# Side-chain changes in a nanobody designed against ThiS

The target was the thiamine biosynthesis protein ThiS from Bacillales: MKITVNGNGLEVQEDIKHIKGLIDFLGLEDKPLIVEHNQQILQKEAHEKAVLESGDKVEIVHFVGGG

The starting nanobody, numbered sequentially along its chain: EVQLVESGGGLVQPGGSLRLSCAASGRTSSIIAMAWFRQAPGQEREFVAGIAVVIDYELYADSVRGRFTNSRDNSKNTLYLQMNSLRAEDTAVYYCAAITKLRRGYYDDPREYDYWGQGTLVTVSS

Structure prediction before any mutation:
């Protein structure tokens, strides 16, 4: 399936079902991430429940300081 | 249209403790992150501590790590800052700030925050 992540097109395997799976695919599983899925800001609990579909738009941002 | 009101500032001796409160009102369900900043006379506003409320994750400046703790009461839309082991260099006006739109910048940068309270003065002196 094809989705957009941070404005960039990405092809992901169909067995990636949820936002949590996308995070793992991108190698980001240990980072404090704020996720907007189709213009909805997700609470942490929703990462495992929010379903990915072809054409979805995802914004992923680290909650970090620059020092 | 978020309003923030700080309280709890005051005079405290070195080594003492103080708890600040930041009450949020208005469209509080849109708040993504909240933070405390402080400003001493003649200094720039400096990040103290923050929380990404949507993921319950906290950031602390190195100068306060282990001494200051954020906590939140969601039922009252209130952010608390517990300040322990206070030092003279902690003297400042403390500001609460909030963001309601996703930001790609650094969350210790005051320019990322759209809503600000009036500030509450903390003085650490003998």
């Amino acid at each position: 399936m094809k989705i957009t992540v941070n404005g960039n097109g990405l092809e992901v395997q169909e067995d990636i079902k949820h936002i949590k799976g996308l995070i793992d695919f991108l190698g980001l599983e240990d980072k404090p991430l704020i996720v907007e899925h189709n213009q909805q800001i997700l609470q942490k609990e929703a990462h495992e429940k929010a379903v990915l579909e072809s054409g979805d738009k995802v914004e992923i941002v680290h909650f970090v300081g620059g020092g | 249209e978020v309003q923030l009101v700080e309280s709890g500032g005051g005079l405290v001796q070195p080594g003492g403790s103080l708890r600040l409160s930041c009450a949020a009102s208005g469209r509080t369900s849109s708040i993504i992150a909240m933070a405390w900043f402080r400003q001493a006379p003649g200094q720039e506003r400096e990040f103290v501590a923050g929380i990404a409320v949507v993921i319950d994750y906290e950031l602390y400046a190195d100068s306060v790590r282990g001494r200051f703790t954020n906590s939140r009461d969601n039922s009252k839309n209130t952010l608390y800052l517990q300040m322990n082991s206070l030092r003279a260099e902690d003297t400042a006006v403390y500001y609460c700030a909030a963001i309601t739109k996703l930001r790609r910048g650094y969350y210790d940068d005051p320019r990322e925050y759209d809503y600000w309270g009036q500030g509450t003065l903390v003085t650490v002196s003998s």

All structures and binding effects described here were predicted by computer, and none was measured in the lab.

## CDR1 and CDR2 around target Ile34 and Phe63

The first mutant, I32V+A33L+G50I, was predicted to destabilize the complex severely relative to the starting design, which remained the template. Binder Ile32 had rested on target Ile34 and Ile41, while binder Ala33 and Gly50 only grazed target Phe63. The mutant had no reliable bound structure. Shortening one hydrophobic contact while enlarging two small residues may have spoiled the fit.

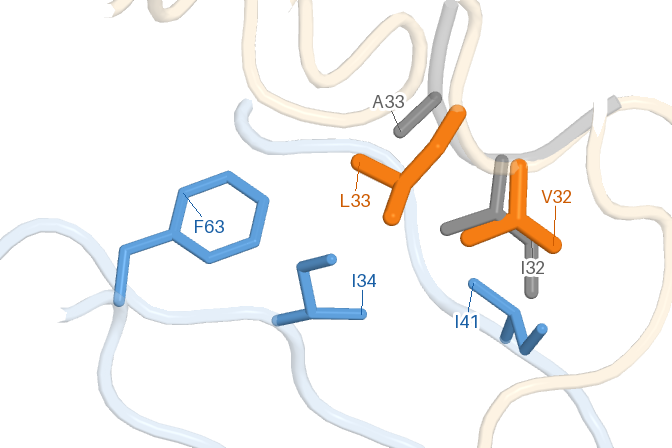
I32V and A33L near target Ile34, Ile41 and Phe63, with old side chains gray, new ones orange and target residues blue. Here and below, any dashes link polar atoms that lie close in one sampled model; the description keeps to bonds found in a majority of the models.

I55T+L59N+D108I came out far behind in the prediction. In the template, Ile55 lay against target Pro32, Leu33 and Lys44, and Leu59 covered target Phe63 and Val64. Binder Asp108, in CDR3, hydrogen-bonded to the backbone of target Gly66 and Gly67. No convincing pose emerged, plausibly because two greasy contacts turned polar and a hydrogen-bonding side chain turned greasy.

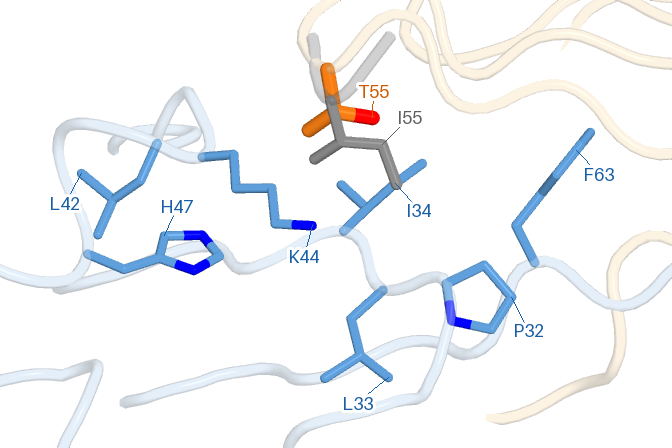
I55T beside target Pro32, Leu33 and Lys44.

## CDR3 and the strand leading to target Phe63

K101R made no appreciable difference to the prediction, and the template was kept. Neither lysine nor arginine at this CDR3 position made lasting contact with the target, and the swap preserved the positive charge.

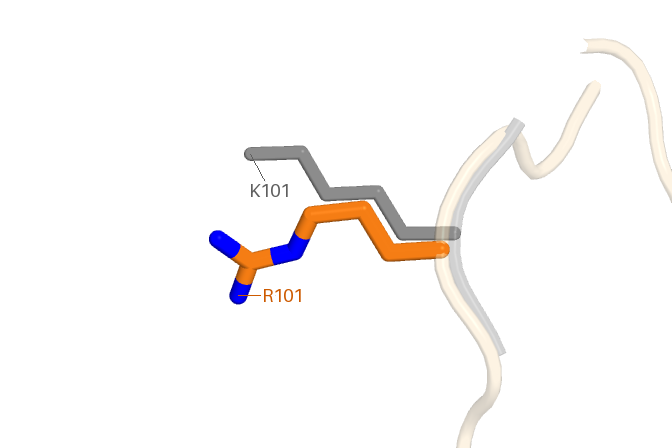
K101R, with no target residue close enough to be drawn.

Y107V was predicted to destabilize the complex. Binder Tyr107 had spread across target Ile34, Val61 and Phe63, and its backbone had hydrogen-bonded to that of target Val64. Valine retained only the Phe63 contact. The large ring apparently both covered this hydrophobic surface and held the CDR3 main chain where it could pair with the target.

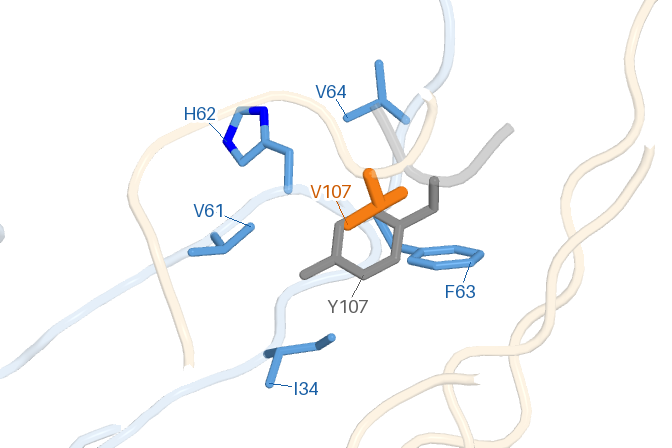
Y107V among target Ile34, Val61, Phe63 and Val64.

With A33L+Y57I+Y107I, the design fell far behind in the prediction. The mutant removed the Tyr107 ring along with that of binder Tyr57, which had leaned on target Pro32 and Phe63, and it enlarged binder Ala33 beside Phe63. It could not be placed on the target with confidence. All the new residues were hydrophobic, which suggests that shape mattered here as well as greasiness.

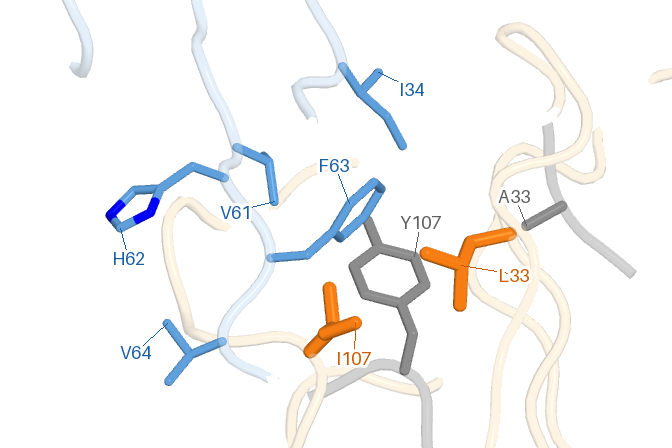
Y107I and A33L near target Ile34, Val61, Phe63 and Val64.

## The edges near target Lys44 and Glu59

V54S came out ahead in the prediction and became the template. Binder Val54 had touched target Ile34 and Ile41. Serine gave up that packing and met target Gln43 instead, while preserving the main-chain hydrogen bond with target Lys44. Elsewhere, binder Arg104 gained a hydrogen bond to the backbone of target Asn6. A small polar residue may have suited this spot because it let the two backbones pair without crowding.

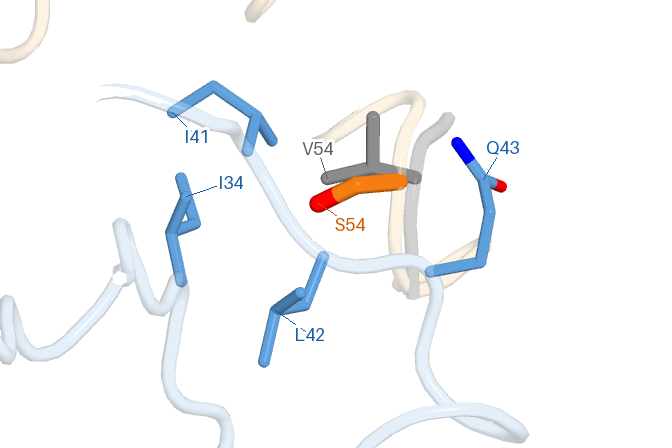
V54S beside target Ile34, Ile41 and Gln43.

E58S+R103S+R104T was predicted to stabilize the complex further, and all three changes were carried forward. Binder position 58 stayed clear of the target, and position 103 only brushed target Val61 before and after. Binder Arg104 had formed a salt bridge with target Glu59 as well as its contacts with target Asn6, and threonine kept none of these. The contacts did not explain the gain, but they showed that this mutant could do without the salt bridge.

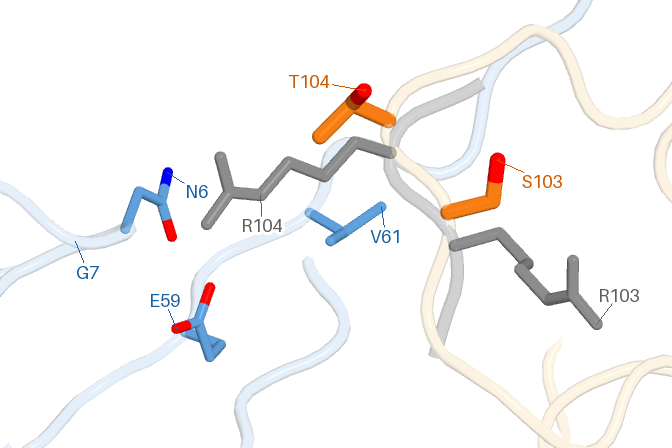
R104T and R103S near target Asn6, Glu59 and Val61.

## CDR2 between target Pro32 and Lys44, and CDR3 along the glycine tail

G50N+I55P+Y57H was predicted to be strongly destabilizing. Binder Gly50 had sat at the fringe of target Phe63, while binder Ile55 and Tyr57 shared target Pro32 and reached its neighbors on the surface. The mutant yielded no trustworthy pose. Proline restricts the backbone and histidine is smaller and more polar than tyrosine, so both the shape and the packing of CDR2 may have suffered.

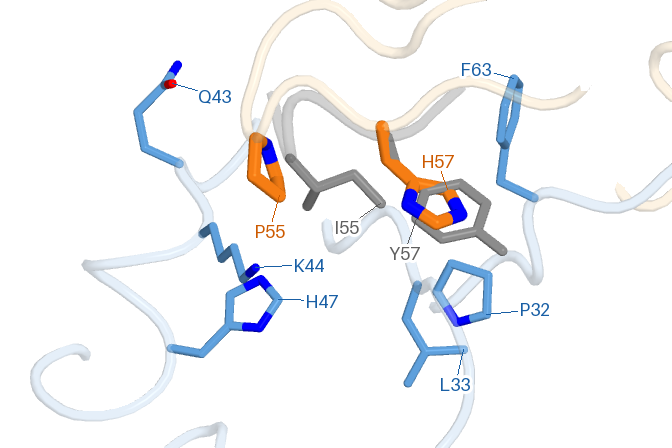
I55P and Y57H laid onto the earlier design's pose, near target Pro32, Leu33, Lys44 and Phe63.

The single change S54D landed far behind the template in the prediction. Binder Ser54 had been holding the backbone hydrogen bond with target Lys44, but with aspartate the bound arrangement became uncertain altogether. Since valine had been tolerated and serine favored, charge was a likely culprit. A carboxylate is costly to strip of water next to hydrophobic residues such as target Ile34 and Ile41.

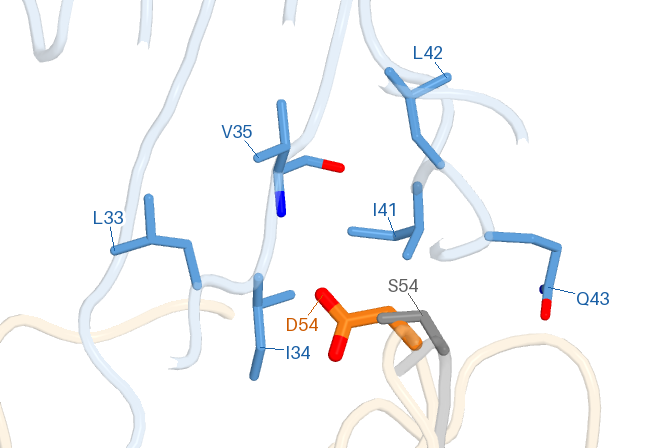
S54D laid onto the earlier design's pose, near target Ile34, Ile41 and Gln43.

A large predicted destabilization followed A52E+S54V+Y106E. Binder Ala52 had nestled against target Ile34 and Phe63, and binder Tyr106 had lain along target Val64, Gly65 and Gly66. No dependable complex was modelled. Valine at binder position 54 had been workable in the starting design, so the glutamates, each bringing charge to an uncharged surface, were the likelier cause.

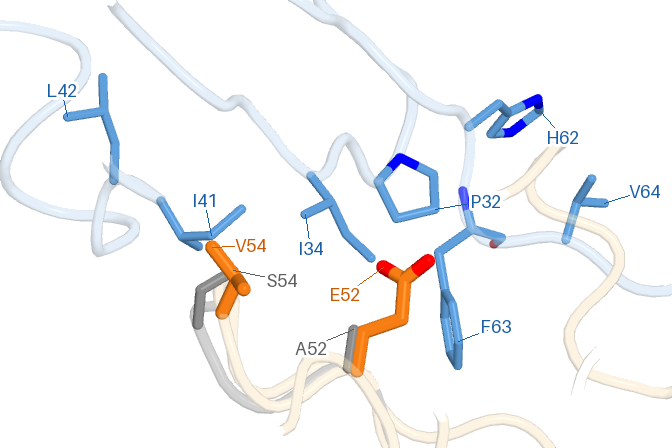
S54V and A52E laid onto the earlier design's pose, near target Ile34, Ile41 and Phe63.

I55V+Y106F+D108R also trailed by a wide margin in the prediction, with no well-defined binding mode. Valine trimmed the binder side chain facing target Pro32, Leu33 and Lys44, and phenylalanine removed only the hydroxyl of binder Tyr106. The most drastic change was at binder Asp108. Its carboxylate could accept hydrogen bonds from the backbone of target Gly66 and Gly67, whereas arginine is a long, positively charged donor. That reversal may have mattered most, though it was not tested alone.

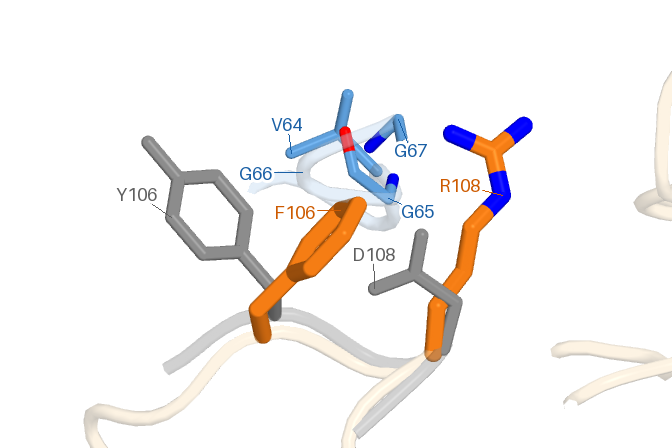
D108R and Y106F laid onto the earlier design's pose, along target Val64 to Gly67.

On its own, Y106I was predicted to destabilize the complex. Isoleucine still touched target Gly65 and Gly66 but no longer reached target Val64, and binder Asp108 lost its hydrogen bond to target Gly67. Glycines leave their backbone exposed, and a flat ring probably lay along that stretch better than a branched side chain, steadying the tail for Asp108.

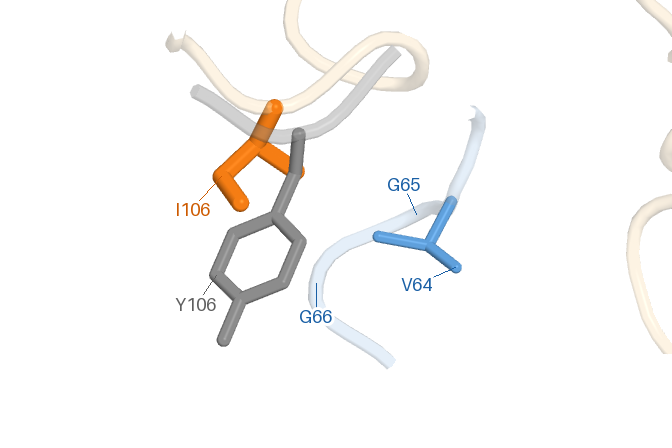
Y106I beside target Val64, Gly65 and Gly66.

The prediction put A52V+S54I+Y106A far behind. The mutant added branched bulk at binder Ala52, which faced target Ile34 and Phe63, and at binder Ser54, which paired with target Lys44. It also stripped the Tyr106 ring from the target's tail. No credible pose was found, perhaps through a mix of crowding in CDR2 and lost packing in CDR3.

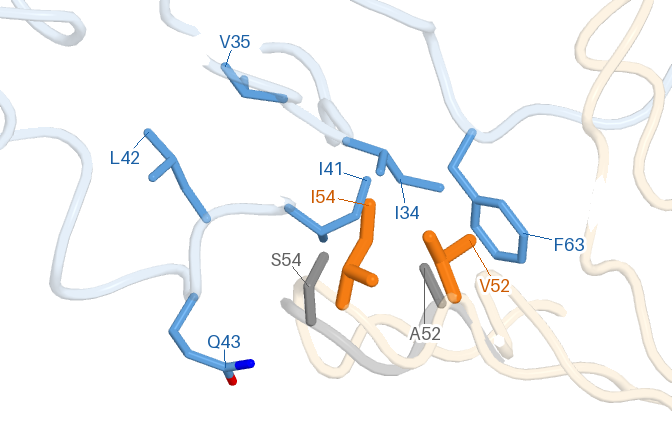
S54I and A52V laid onto the earlier design's pose, near target Ile34, Ile41 and Phe63.

## In and around the target's Phe63 patch

S29D+I51Y+K101R was predicted to stabilize the complex and took over as the template. Binder positions 29 and 101 had no persistent target contact before or after, and Tyr51, like the isoleucine it replaced, only skimmed target Phe63. The contacts left the gain unexplained. K101R alone had been neutral on an earlier template, which hinted at an indirect effect of the other changes, perhaps on loop shape or overall charge.

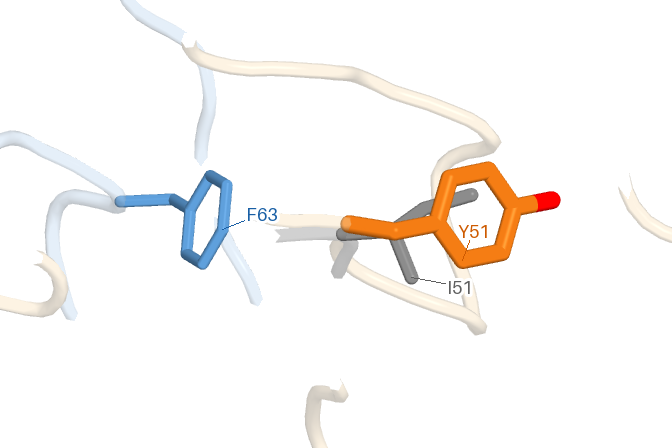
I51Y near target Phe63.

S54Y+Y57F+Y106T came out far behind in the prediction, although it still had a defined pose. Binder Tyr54 kept the backbone bond with target Lys44 and added packing on target Ile41 and Leu42, and binder Phe57 preserved the contacts with target Pro32 and Phe63. Binder Thr106 lost hold of target Val64, as isoleucine had. That loss may have contributed, and the extra packing at position 54 did not rescue the mutant.

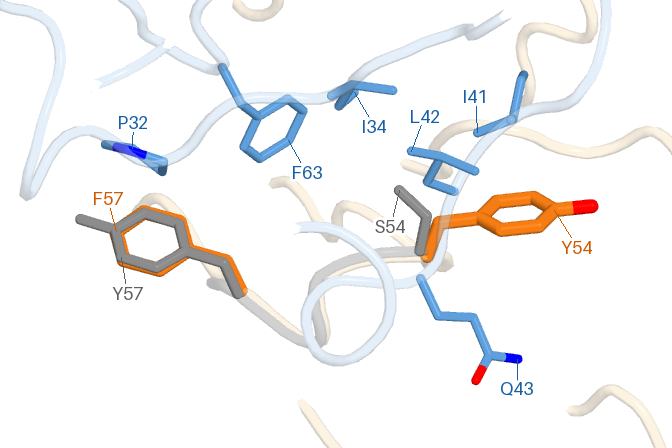
S54Y and Y57F near target Pro32, Ile41, Leu42 and Phe63.

A52V by itself was predicted to destabilize the complex sharply. Valine touched target Ile34 and Phe63 just as alanine had, but the surroundings rearranged. Binder Ile55 lost target Leu33, binder Tyr57 lost target Phe63, and binder Leu59 lost target Val64. New contacts from binder Ile99 to target Phe63, and from binder Tyr107 to target Val64 and Gly65, did not compensate. The added methyl groups seem to have wedged CDR2 away from the target, which may also have hurt the earlier mutant containing A52V.

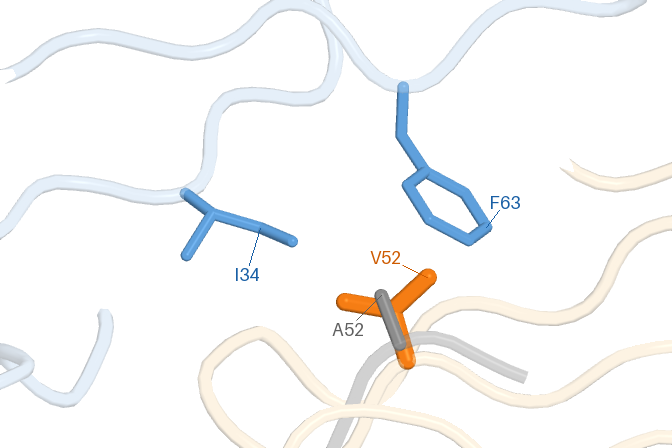
A52V against target Ile34 and Phe63.

For L102H+Y107W+D108N, the predicted destabilization was again large, and the pose was unresolved. Binder Leu102 had packed against target Ile34, Glu59 and Val61, while in this template Tyr107 touched target Phe63 and paired with the Val64 backbone. The mutant put a polar ring on a largely hydrophobic patch, enlarged the aromatic at 107 and removed the charge of binder Asp108. Any of these could have upset CDR3.

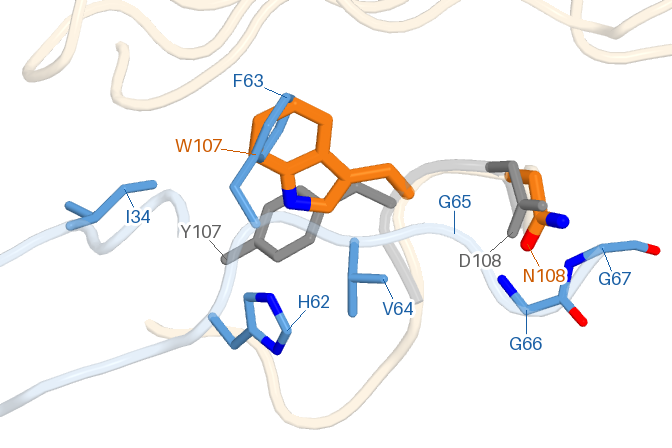
Y107W and D108N laid onto the earlier design's pose, near target Ile34 and Phe63 to Gly67.

A52G+S103A+D108I ended up far behind in the prediction. Binder Gly52 lost target Ile34 and scarcely reached Phe63, while position 103 remained marginal to target Val61. Binder Ile108 still touched target Gly65, but the hydrogen bonds to Gly66 and Gly67 were gone. Binder Tyr106 also let go of target Val64 and Gly65, and binder Tyr107 lost its backbone bond with Val64. Despite new packing from binder Ser54, Ile55 and Tyr107, the grip on the tail appeared to have unraveled.

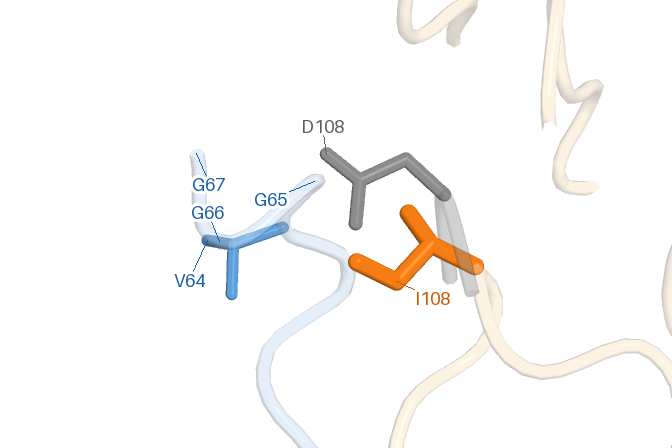
D108I along target Val64, Gly65, Gly66 and Gly67.

## The whole interface

The best design combined V54S, E58S+R103S+R104T and S29D+I51Y+K101R. It came out far ahead of the starting nanobody in the prediction, with a confidently modelled interface.

Its sequence was: EVQLVESGGGLVQPGGSLRLSCAASGRTDSIIAMAWFRQAPGQEREFVAGYAVSIDYSLYADSVRGRFTNSRDNSKNTLYLQMNSLRAEDTAVYYCAAITRLSTGYYDDPREYDYWGQGTLVTVSS

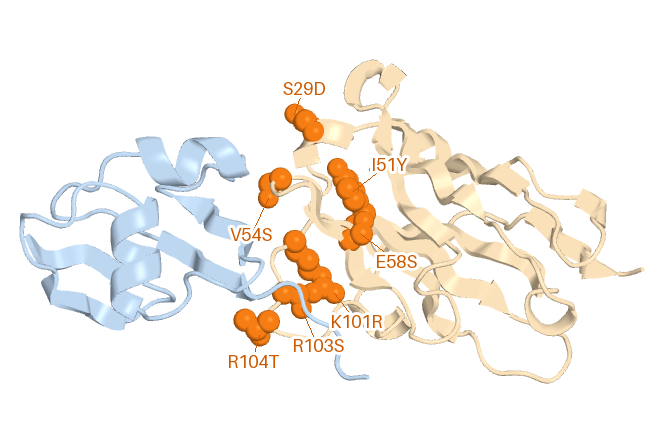
The final complex, with the target pale blue, the binder pale orange and side chains that differ from the start as orange spheres.

The predictions favored close-fitting hydrophobic cover over the target's Ile34 and Phe63 patch. Binder Ile32, Ala52, Leu102 and Tyr107 supplied it, flanked by Ile55 and Tyr57 at target Pro32 and by Leu59 at target Val64. Single changes supported a residue as small as alanine at 52 and a large ring at 107. The other positions in this group were changed only in combinations, so their individual needs were less certain.

The target's backbone mattered too. A small, neutral serine was preferred at binder position 54, where the main chain paired with target Lys44. Along the target's tail, the favored arrangement had the binder's Tyr107 backbone bonded to Val64, its Tyr106 ring lying on Val64 to Gly66, and its Asp108 bonded to Gly66 and Gly67. Every mutant that replaced Asp108 fell far behind, though always alongside other changes.

Apart from V54S, the predicted gains came from combined changes at the margins or outside the contact surface, and the salt bridge to target Glu59 was dispensable. The predictions argued against extra bulk at binder position 52, a negative charge at 54, and smaller branched side chains in place of the tyrosines at 106 and 107.